Designing a minibinder against a bS18 acetyltransferase

This site mixes aromatic and aliphatic side chains with acidic and basic ones, so a binder must cover greasy surface without stranding charged groups away from water. The target is the [ribosomal protein bS18]-alanine N-acetyltransferase of Oceanospirillaceae, and the binder has 66 residues.

Target: MTDIRVGGIEDLDTVMEIEQAAHQYPWSEKIMTRYLRKPDSVWVLEVDGEHSAHAVISAVADEAELLMISVRPEMQGRGYGKALLARVSQWLQEKGIISFFLEVRESNESAIGLYESLGFNEVGRRPGYYPHPDGREDALIYSLELCD

Starting binder: SKSEFEKKKQEFEDLLDEDDEGIEEKFEEKYEEIVEWLKENGMEQFLDELMRVMKLIVDLYLDENQ

The two are predicted to dock like this:
């Protein structure tokens, strides 16, 4: 059973567990704590009551940005990232946000596939934005129009 | 080293806990200090992560003070 809800400070330990397991440069506990305390900023997907994915967003004026999305490694490839972003996108549209954007490594084919399946389109590119073992890697900028 | 960068990153993030008097200037000054420190120590590979942290700190600061 999948449930999607807004996260809060009670989710900190689990969020940090996933961050430490999944990322070379996890968000710090201090930064994550601040976002968990912001209203409607951190969104959590649970599978059978277990926190399996989360996303962090920021909204200013009529635009929002996806700052982070994480799915437990053993839960990946099952559509949970898509379900979470679809729910967040619906909420953003209800709040009057017209543009939802993100940045992603050009080599991250699974994430790009996910974003494209939700209707995101590439709108820009930042050459050499990300570090890579062979030097540097481009960031792709994707956007989802929420108006109309 | 990565551990030395993480220590500098923590110092930068700790500014979020301070009073707001002159804090914007403190963020800018500390950021530039860390950038120069990374360059002086041949640790330019950490500049992108520092920039990402700066982006998050600015996002948090503007939201909390607007």
């Amino acid at each position: 059973m999948t449930d999607i809800r807004v996260g809060g400070i009670e989710d900190l330990d689990t969020v940090m567990e996933i961050e430490q397991a999944a990322h070379q440069y996890p968000w710090s506990e201090k930064i994550m704590t601040r976002y968990l305390r912001k209203p409607d900023s951190v969104w959590v997907l649970e599978v059978d009551g277990e926190h399996s994915a989360h996303a962090v967003i920021s909204a200013v004026a009529d635009e929002a940005e996806l700052l982070m999305i994480s799915v437990r490694p053993e839960m990946q490839g099952r559509g949970y990232g898509k379900a979470l972003l679809a729910r967040v996108s619906q909420w953003l549209q209800e709040k009057g946000i017209i543009s939802f954007f993100l940045e992603v490594r050009e080599s991250n084919e699974s994430a790009i596939g996910l974003y494209e399946s939700l209707g995101f389109n590439e709108v820009g590119r930042r050459p050499g934005y990300y570090p890579h073992p062979d030097g540097r890697e481009d960031a792709l900028i994707y956007s989802l129009e929420l108006c109309d | 080293s990565k551990s030395e960068f993480e220590k500098k990153k923590q110092e930068f993030e700790d500014l979020l806990d301070e009073d707001d008097e002159g804090i914007e200037e403190k963020f800018e000054e500390k950021y530039e200090e860390i950038v120069e420190w990374l360059k002086e120590n041949g640790m330019e590979q950490f500049l992108d992560e520092l920039m990402r942290v700066m982006k998050l700190i600015v996002d948090l600061y503007l939201d909390e003070n607007q």

All structures and binding verdicts are computed predictions about the interface, untested by experiment. Each variant is made from the reference, the best design so far, initially the starting binder. Mutated residues are the binder's, and their contact partners are the target's.

1. Problem: In helix 1, K9 grazes P26; in helix 3, M51 has no steady partner and R52 hydrogen-bonds to the Y25 backbone. Does K9R/M51K/R52Q bind less or more avidly?

Solution: More avidly, by prediction, and it becomes the reference. R9 hydrogen-bonds to the P26 backbone, K51 rests against Y129 despite the target's positive R136 nearby, and Q52 brushes W27 and L67. The new backbone bond may contribute, but no mutation is tested alone.

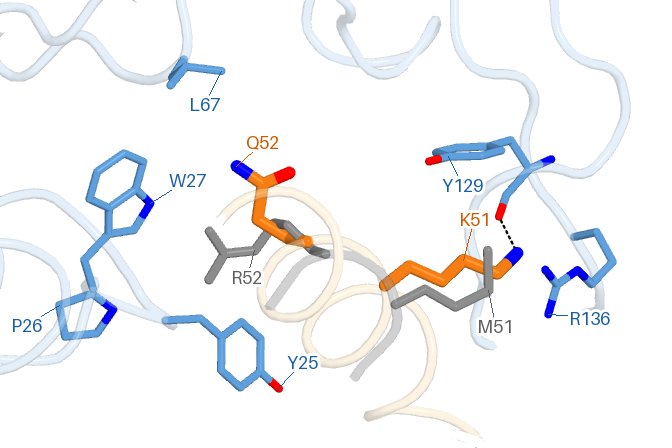
M51K and R52Q (old side chains gray, new orange) near target Y25, W27, L67 and Y129 (blue). Each close-up shows one of several predicted models, with close polar atoms joined by dashes; the description keeps to bonds found in a majority of the models.

2. Problem: In helix 3, Q45 lacks a steady partner, E49 touches Y25, and L56 contacts W27, I31, Y35 and L67. Rate Q45E/E49A/L56V: helps, hurts, or neutral?

Solution: It helps predicted binding, and all three mutations are kept. E45 hydrogen-bonds to Y25, A49 still touches that ring, and V56 releases only L67. Binder Q52 now bonds to the L67 backbone, perhaps because the smaller valine makes room.

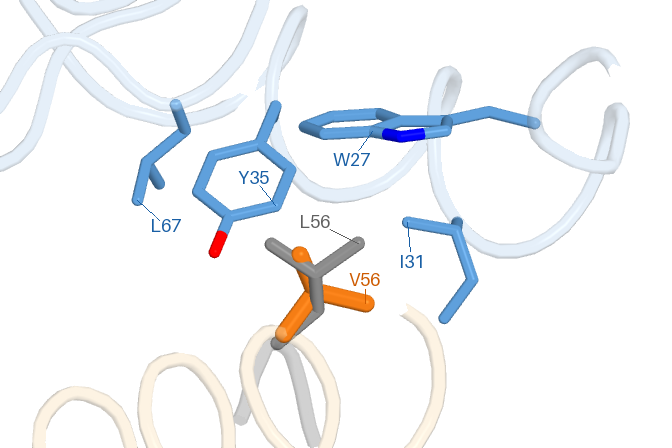
L56V among target W27, I31, Y35 and L67.

3. Problem: R9 bonds to P26, F46 lies against Y25, and K55 forms salt bridges with E65 and E103. How should R9Y/F46G/K55W rank?

Solution: Far below the reference in predicted binding. No reliable bound arrangement emerges. Removing aromatic packing and two positive side chains together plausibly costs too much.

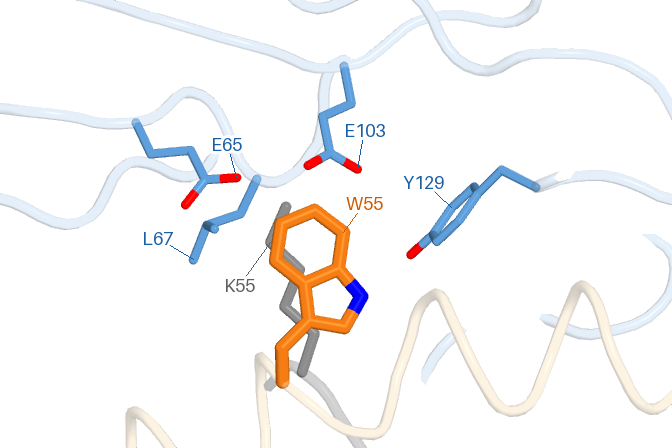
K55W near target E65, L67, E103 and Y129.

4. Problem: R9 and K51 hydrogen-bond to the backbones of P26 and Y129, respectively. Does R9I/K51V lose or gain affinity?

Solution: It loses predicted affinity. I9 has no steady partner, while V51 contacts Y129, Y130 and P131. Neither side chain can donate a hydrogen bond, and the added packing apparently fails to compensate.

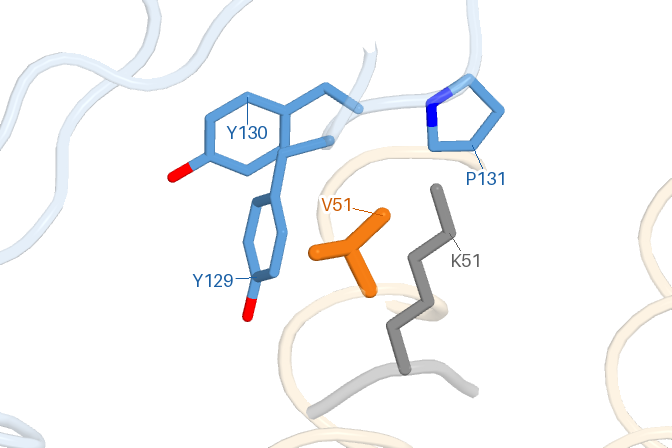
K51V beside target Y129, Y130 and P131.

5. Problem: L16 leans on R34, D59 hydrogen-bonds to Y35 and S58, and E64 pairs with R34. Describe how L16F/D59A/E64Q binds.

Solution: It is predicted to bind much more weakly than the reference. F16 still meets R34, but A59 only skims its partners and Q64 disengages. Losing polar anchors near the end of helix 3 is the likely cost.

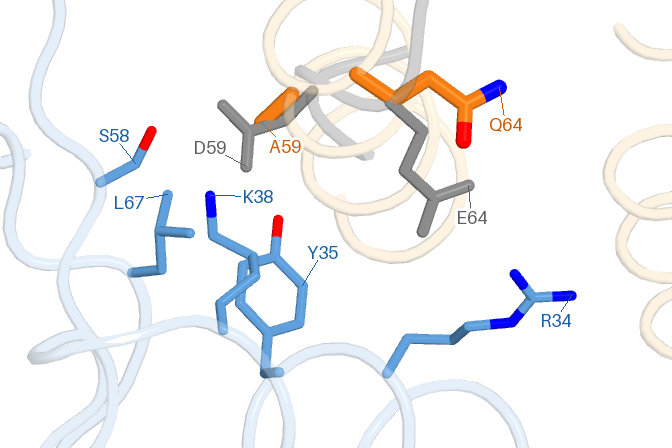
D59A and E64Q near target R34, Y35, K38 and S58.

6. Problem: E13 hydrogen-bonds to S28, A49 touches Y25, and Q52 contacts W27 and bonds to the L67 backbone. Does E13Q/A49M/Q52L bind less or more avidly?

Solution: Far less avidly, by prediction, with no dependable placement on the target. Leucine cannot reproduce glutamine's hydrogen bond, though the lost charge or methionine's bulk could also matter.

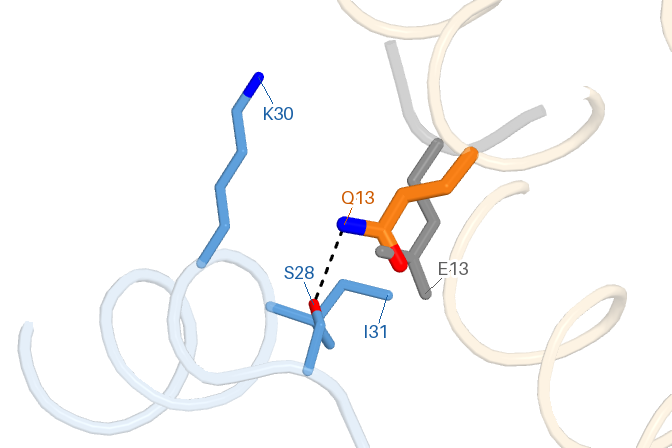
E13Q beside target S28, K30 and I31.

7. Problem: R9 bonds to P26, while E13 bonds to S28 and lies against K30 and I31. Rate R9L/E13Y: helps, hurts, or neutral?

Solution: It greatly hurts predicted binding. L9 disengages, Y13 touches S28 and I31 without a hydrogen bond, and binder D14 loses its salt bridge to K30. This face of helix 1 seems to depend on polar pairing.

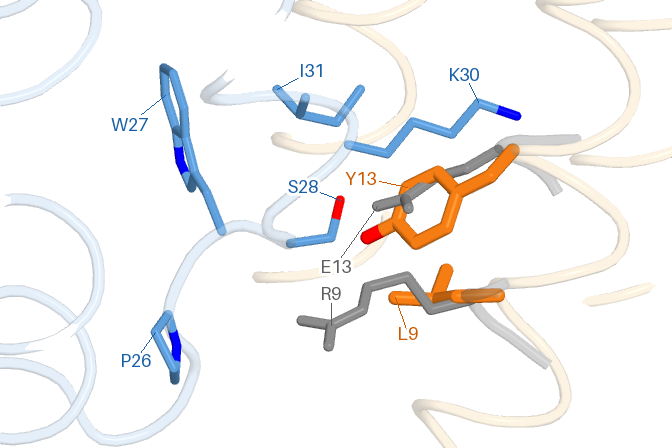
E13Y and R9L near target P26, S28, K30 and I31.

8. Problem: K2 bonds to the Q24 backbone, D17 bridges K30 and R34, and D48 pairs with R105 and touches Y130. How should K2Q/D17I/D48N rank?

Solution: Far below the reference in modelled binding. Q2 and I17 scarcely reach their partners, while N48 keeps Y130 and bonds to the P131 backbone. Replacing an acid between two positive residues with a hydrocarbon is a plausible cause.

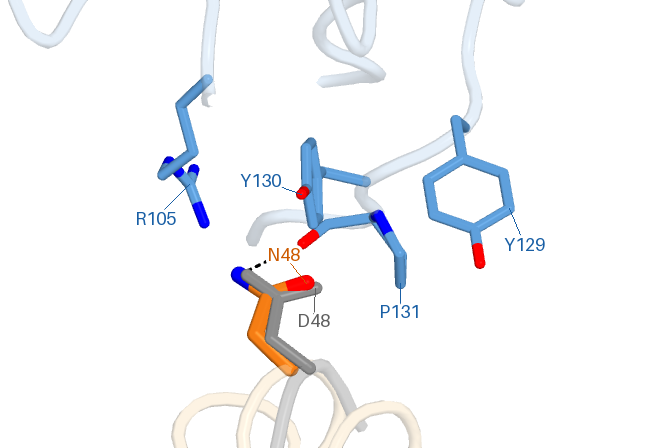
D48N near target R105, Y130 and P131.

9. Problem: L16 touches R34, D17 pairs with K30 and R34, and Q52 meets W27 and the L67 backbone. Does L16Q/D17E/Q52M lose or gain affinity?

Solution: Predicted affinity falls sharply. Q16 hydrogen-bonds to R34, but E17 retains only K30, and M52 only W27. Side-chain length may matter at position 17, and methionine lacks the amide that bonds to L67.

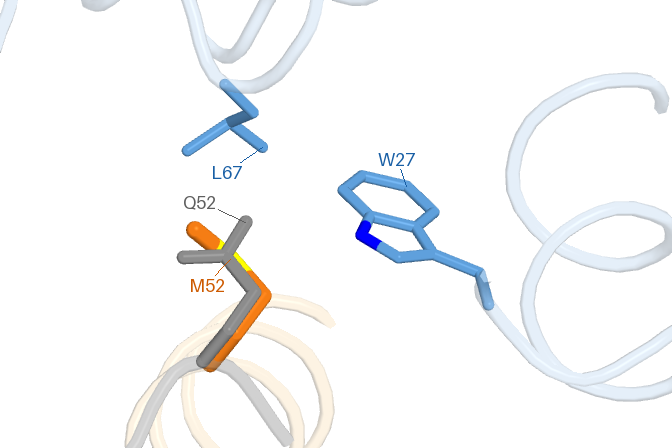
Q52M beside target W27 and L67.

10. Problem: D48 meets R105 and Y130, Q52 bonds to L67, and V56 nestles against W27, I31 and Y35. Describe how D48F/Q52I/V56F binds.

Solution: Much more weakly than the reference, by prediction. F48 contacts Y129, Y130 and P131, but I52 loses the L67 bond and F56 loses Y35. Binder K2, A49 and K51 also lose contacts, suggesting that added bulk disturbs the fit.

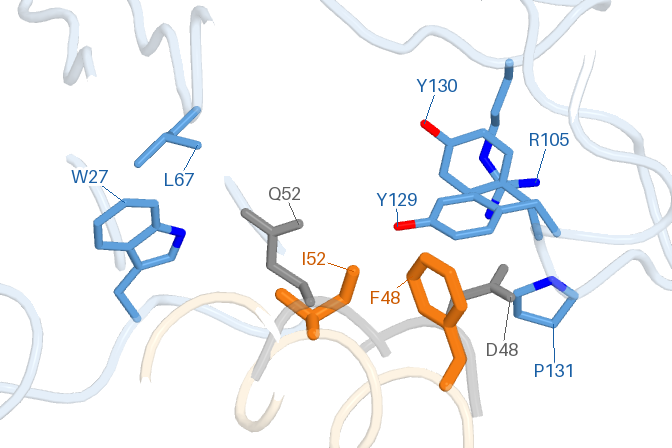
D48F and Q52I near target W27, L67, R105 and Y130.

11. Problem: K2 bonds to the Q24 backbone, E45 bonds to Y25, and E64 pairs with R34. Does K2E/E45M/E64L bind less or more avidly?

Solution: Less avidly, as modelled. All three new residues make only glancing contact, and binder L16 leaves R34. The lost polar interactions probably add up.

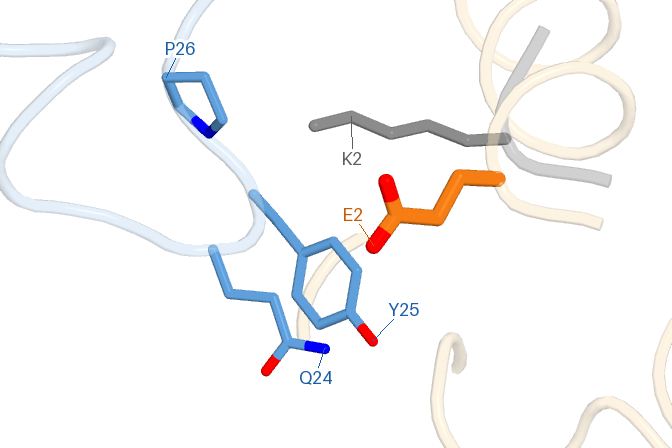
K2E near target Q24, Y25 and P26.

12. Problem: L16 and E64 both meet R34, and L60 sits against I31, R34 and Y35. Rate L16E/L60Q/E64K: helps, hurts, or neutral?

Solution: It severely hurts predicted binding, leaving the bound arrangement uncertain. Glutamine probably suits the greasy patch poorly, and lysine may repel target R34.

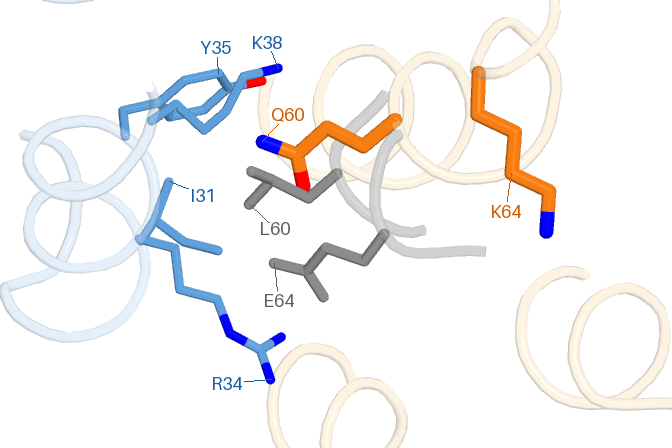
L60Q and E64K, overlaid on the reference pose, near target I31, R34, Y35 and K38.

13. Problem: K51 touches Y129 and bonds to its backbone, while E64 pairs with R34. How should K51L/E64D rank?

Solution: About level in predicted binding, so the reference stays. L51 still touches Y129 and D64 keeps the salt bridge, although binder L16 and D17 lose R34. Preserved packing and charge appear sufficient here, even without the Y129 hydrogen bond.

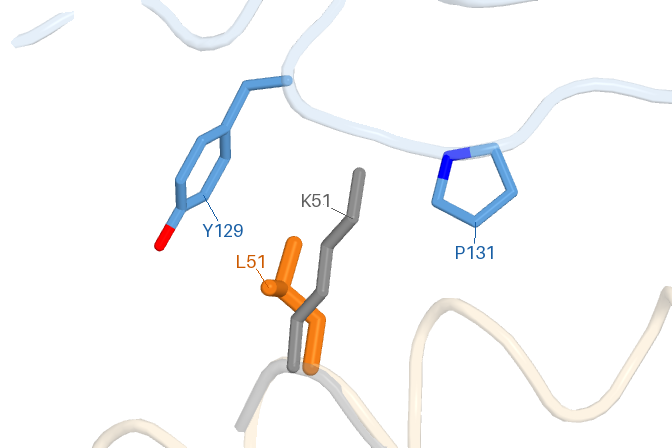
K51L beside target Y129 and P131.

14. Problem: K2 and R9 bond to the Q24 and P26 backbones, respectively, and Q10 grazes K30. Does K2L/R9Y/Q10E lose or gain affinity?

Solution: It loses a great deal of predicted affinity. L2 merely brushes Y25, Y9 skims P26 and S28, and E10 finds no steady partner. Losing both bonds to this target loop is the likely reason.

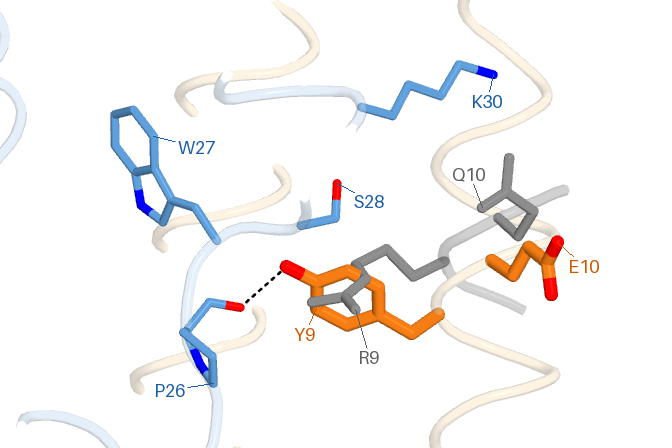
R9Y and Q10E near target P26, S28 and K30.

15. Problem: E28, in helix 2, has no steady target contact, while D48 pairs with R105 and touches Y130. Describe how E28K/D48G binds.

Solution: It is predicted to bind more tightly and becomes the reference. K28 also lacks a steady partner, and G48 only grazes Y130 and P131. The contacts do not explain this gain, which comes despite a lost salt bridge.

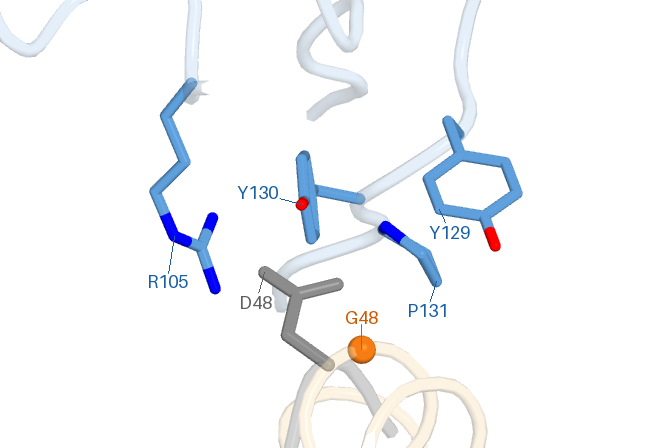
D48G near target R105, Y130 and P131.

16. Problem: E13 bonds to S28 and contacts K30 and I31, while L47 rests on P131. Does E13P/L47K bind less or more avidly?

Solution: Far less avidly, by prediction, with no trustworthy complex. Proline cannot make glutamate's hydrogen bond and may distort helix 1, while lysine brings charge to a nonpolar contact.

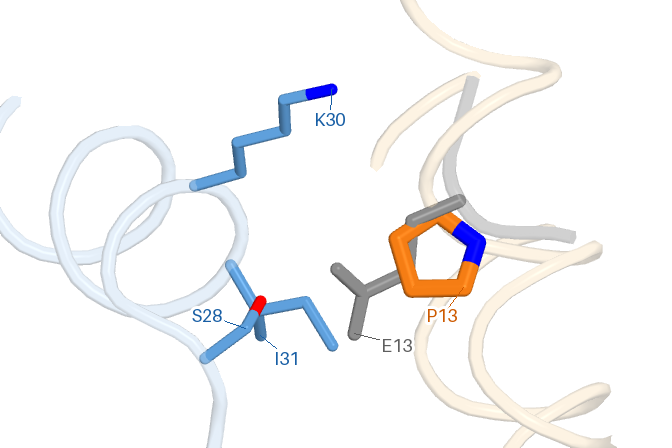
E13P beside target S28, K30 and I31.

The best design is variant 15, carrying K9R, E28K, Q45E, D48G, E49A, M51K, R52Q and L56V. Its interface is modelled with confidence, and its predicted binding is far better than the starting binder's.

Final binder: SKSEFEKKRQEFEDLLDEDDEGIEEKFKEKYEEIVEWLKENGMEEFLGALKQVMKVIVDLYLDENQ

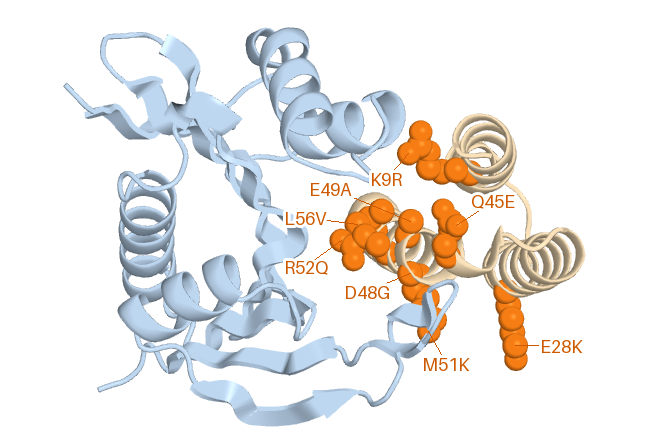
The final complex, with the target pale blue, the binder pale orange and the mutated side chains as orange spheres.

The predictions favor a compact hydrophobic center on binder helix 3, with V56 and L60 against target I31 and Y35, and F46 and A49 against Y25. That helix also needs polar partners: Q52 for the target's L67 backbone, positive K55 for E65 and E103, acidic D59 and D63 for K38, and either acid at position 64 for R34. On binder helix 1, they favor donors K2 and R9 for the target loop's backbone, and acids E13, D14 and D17 facing S28, K30 and R34. Binder position 51 tolerates leucine, and position 48 can do without its salt bridge.

The predictions argue against trading the polar anchors for hydrophobic residues, crowding the center or making it polar, putting positive charge beside target R34, and placing proline in helix 1. Because every variant combines mutations, each single-position preference remains an inference.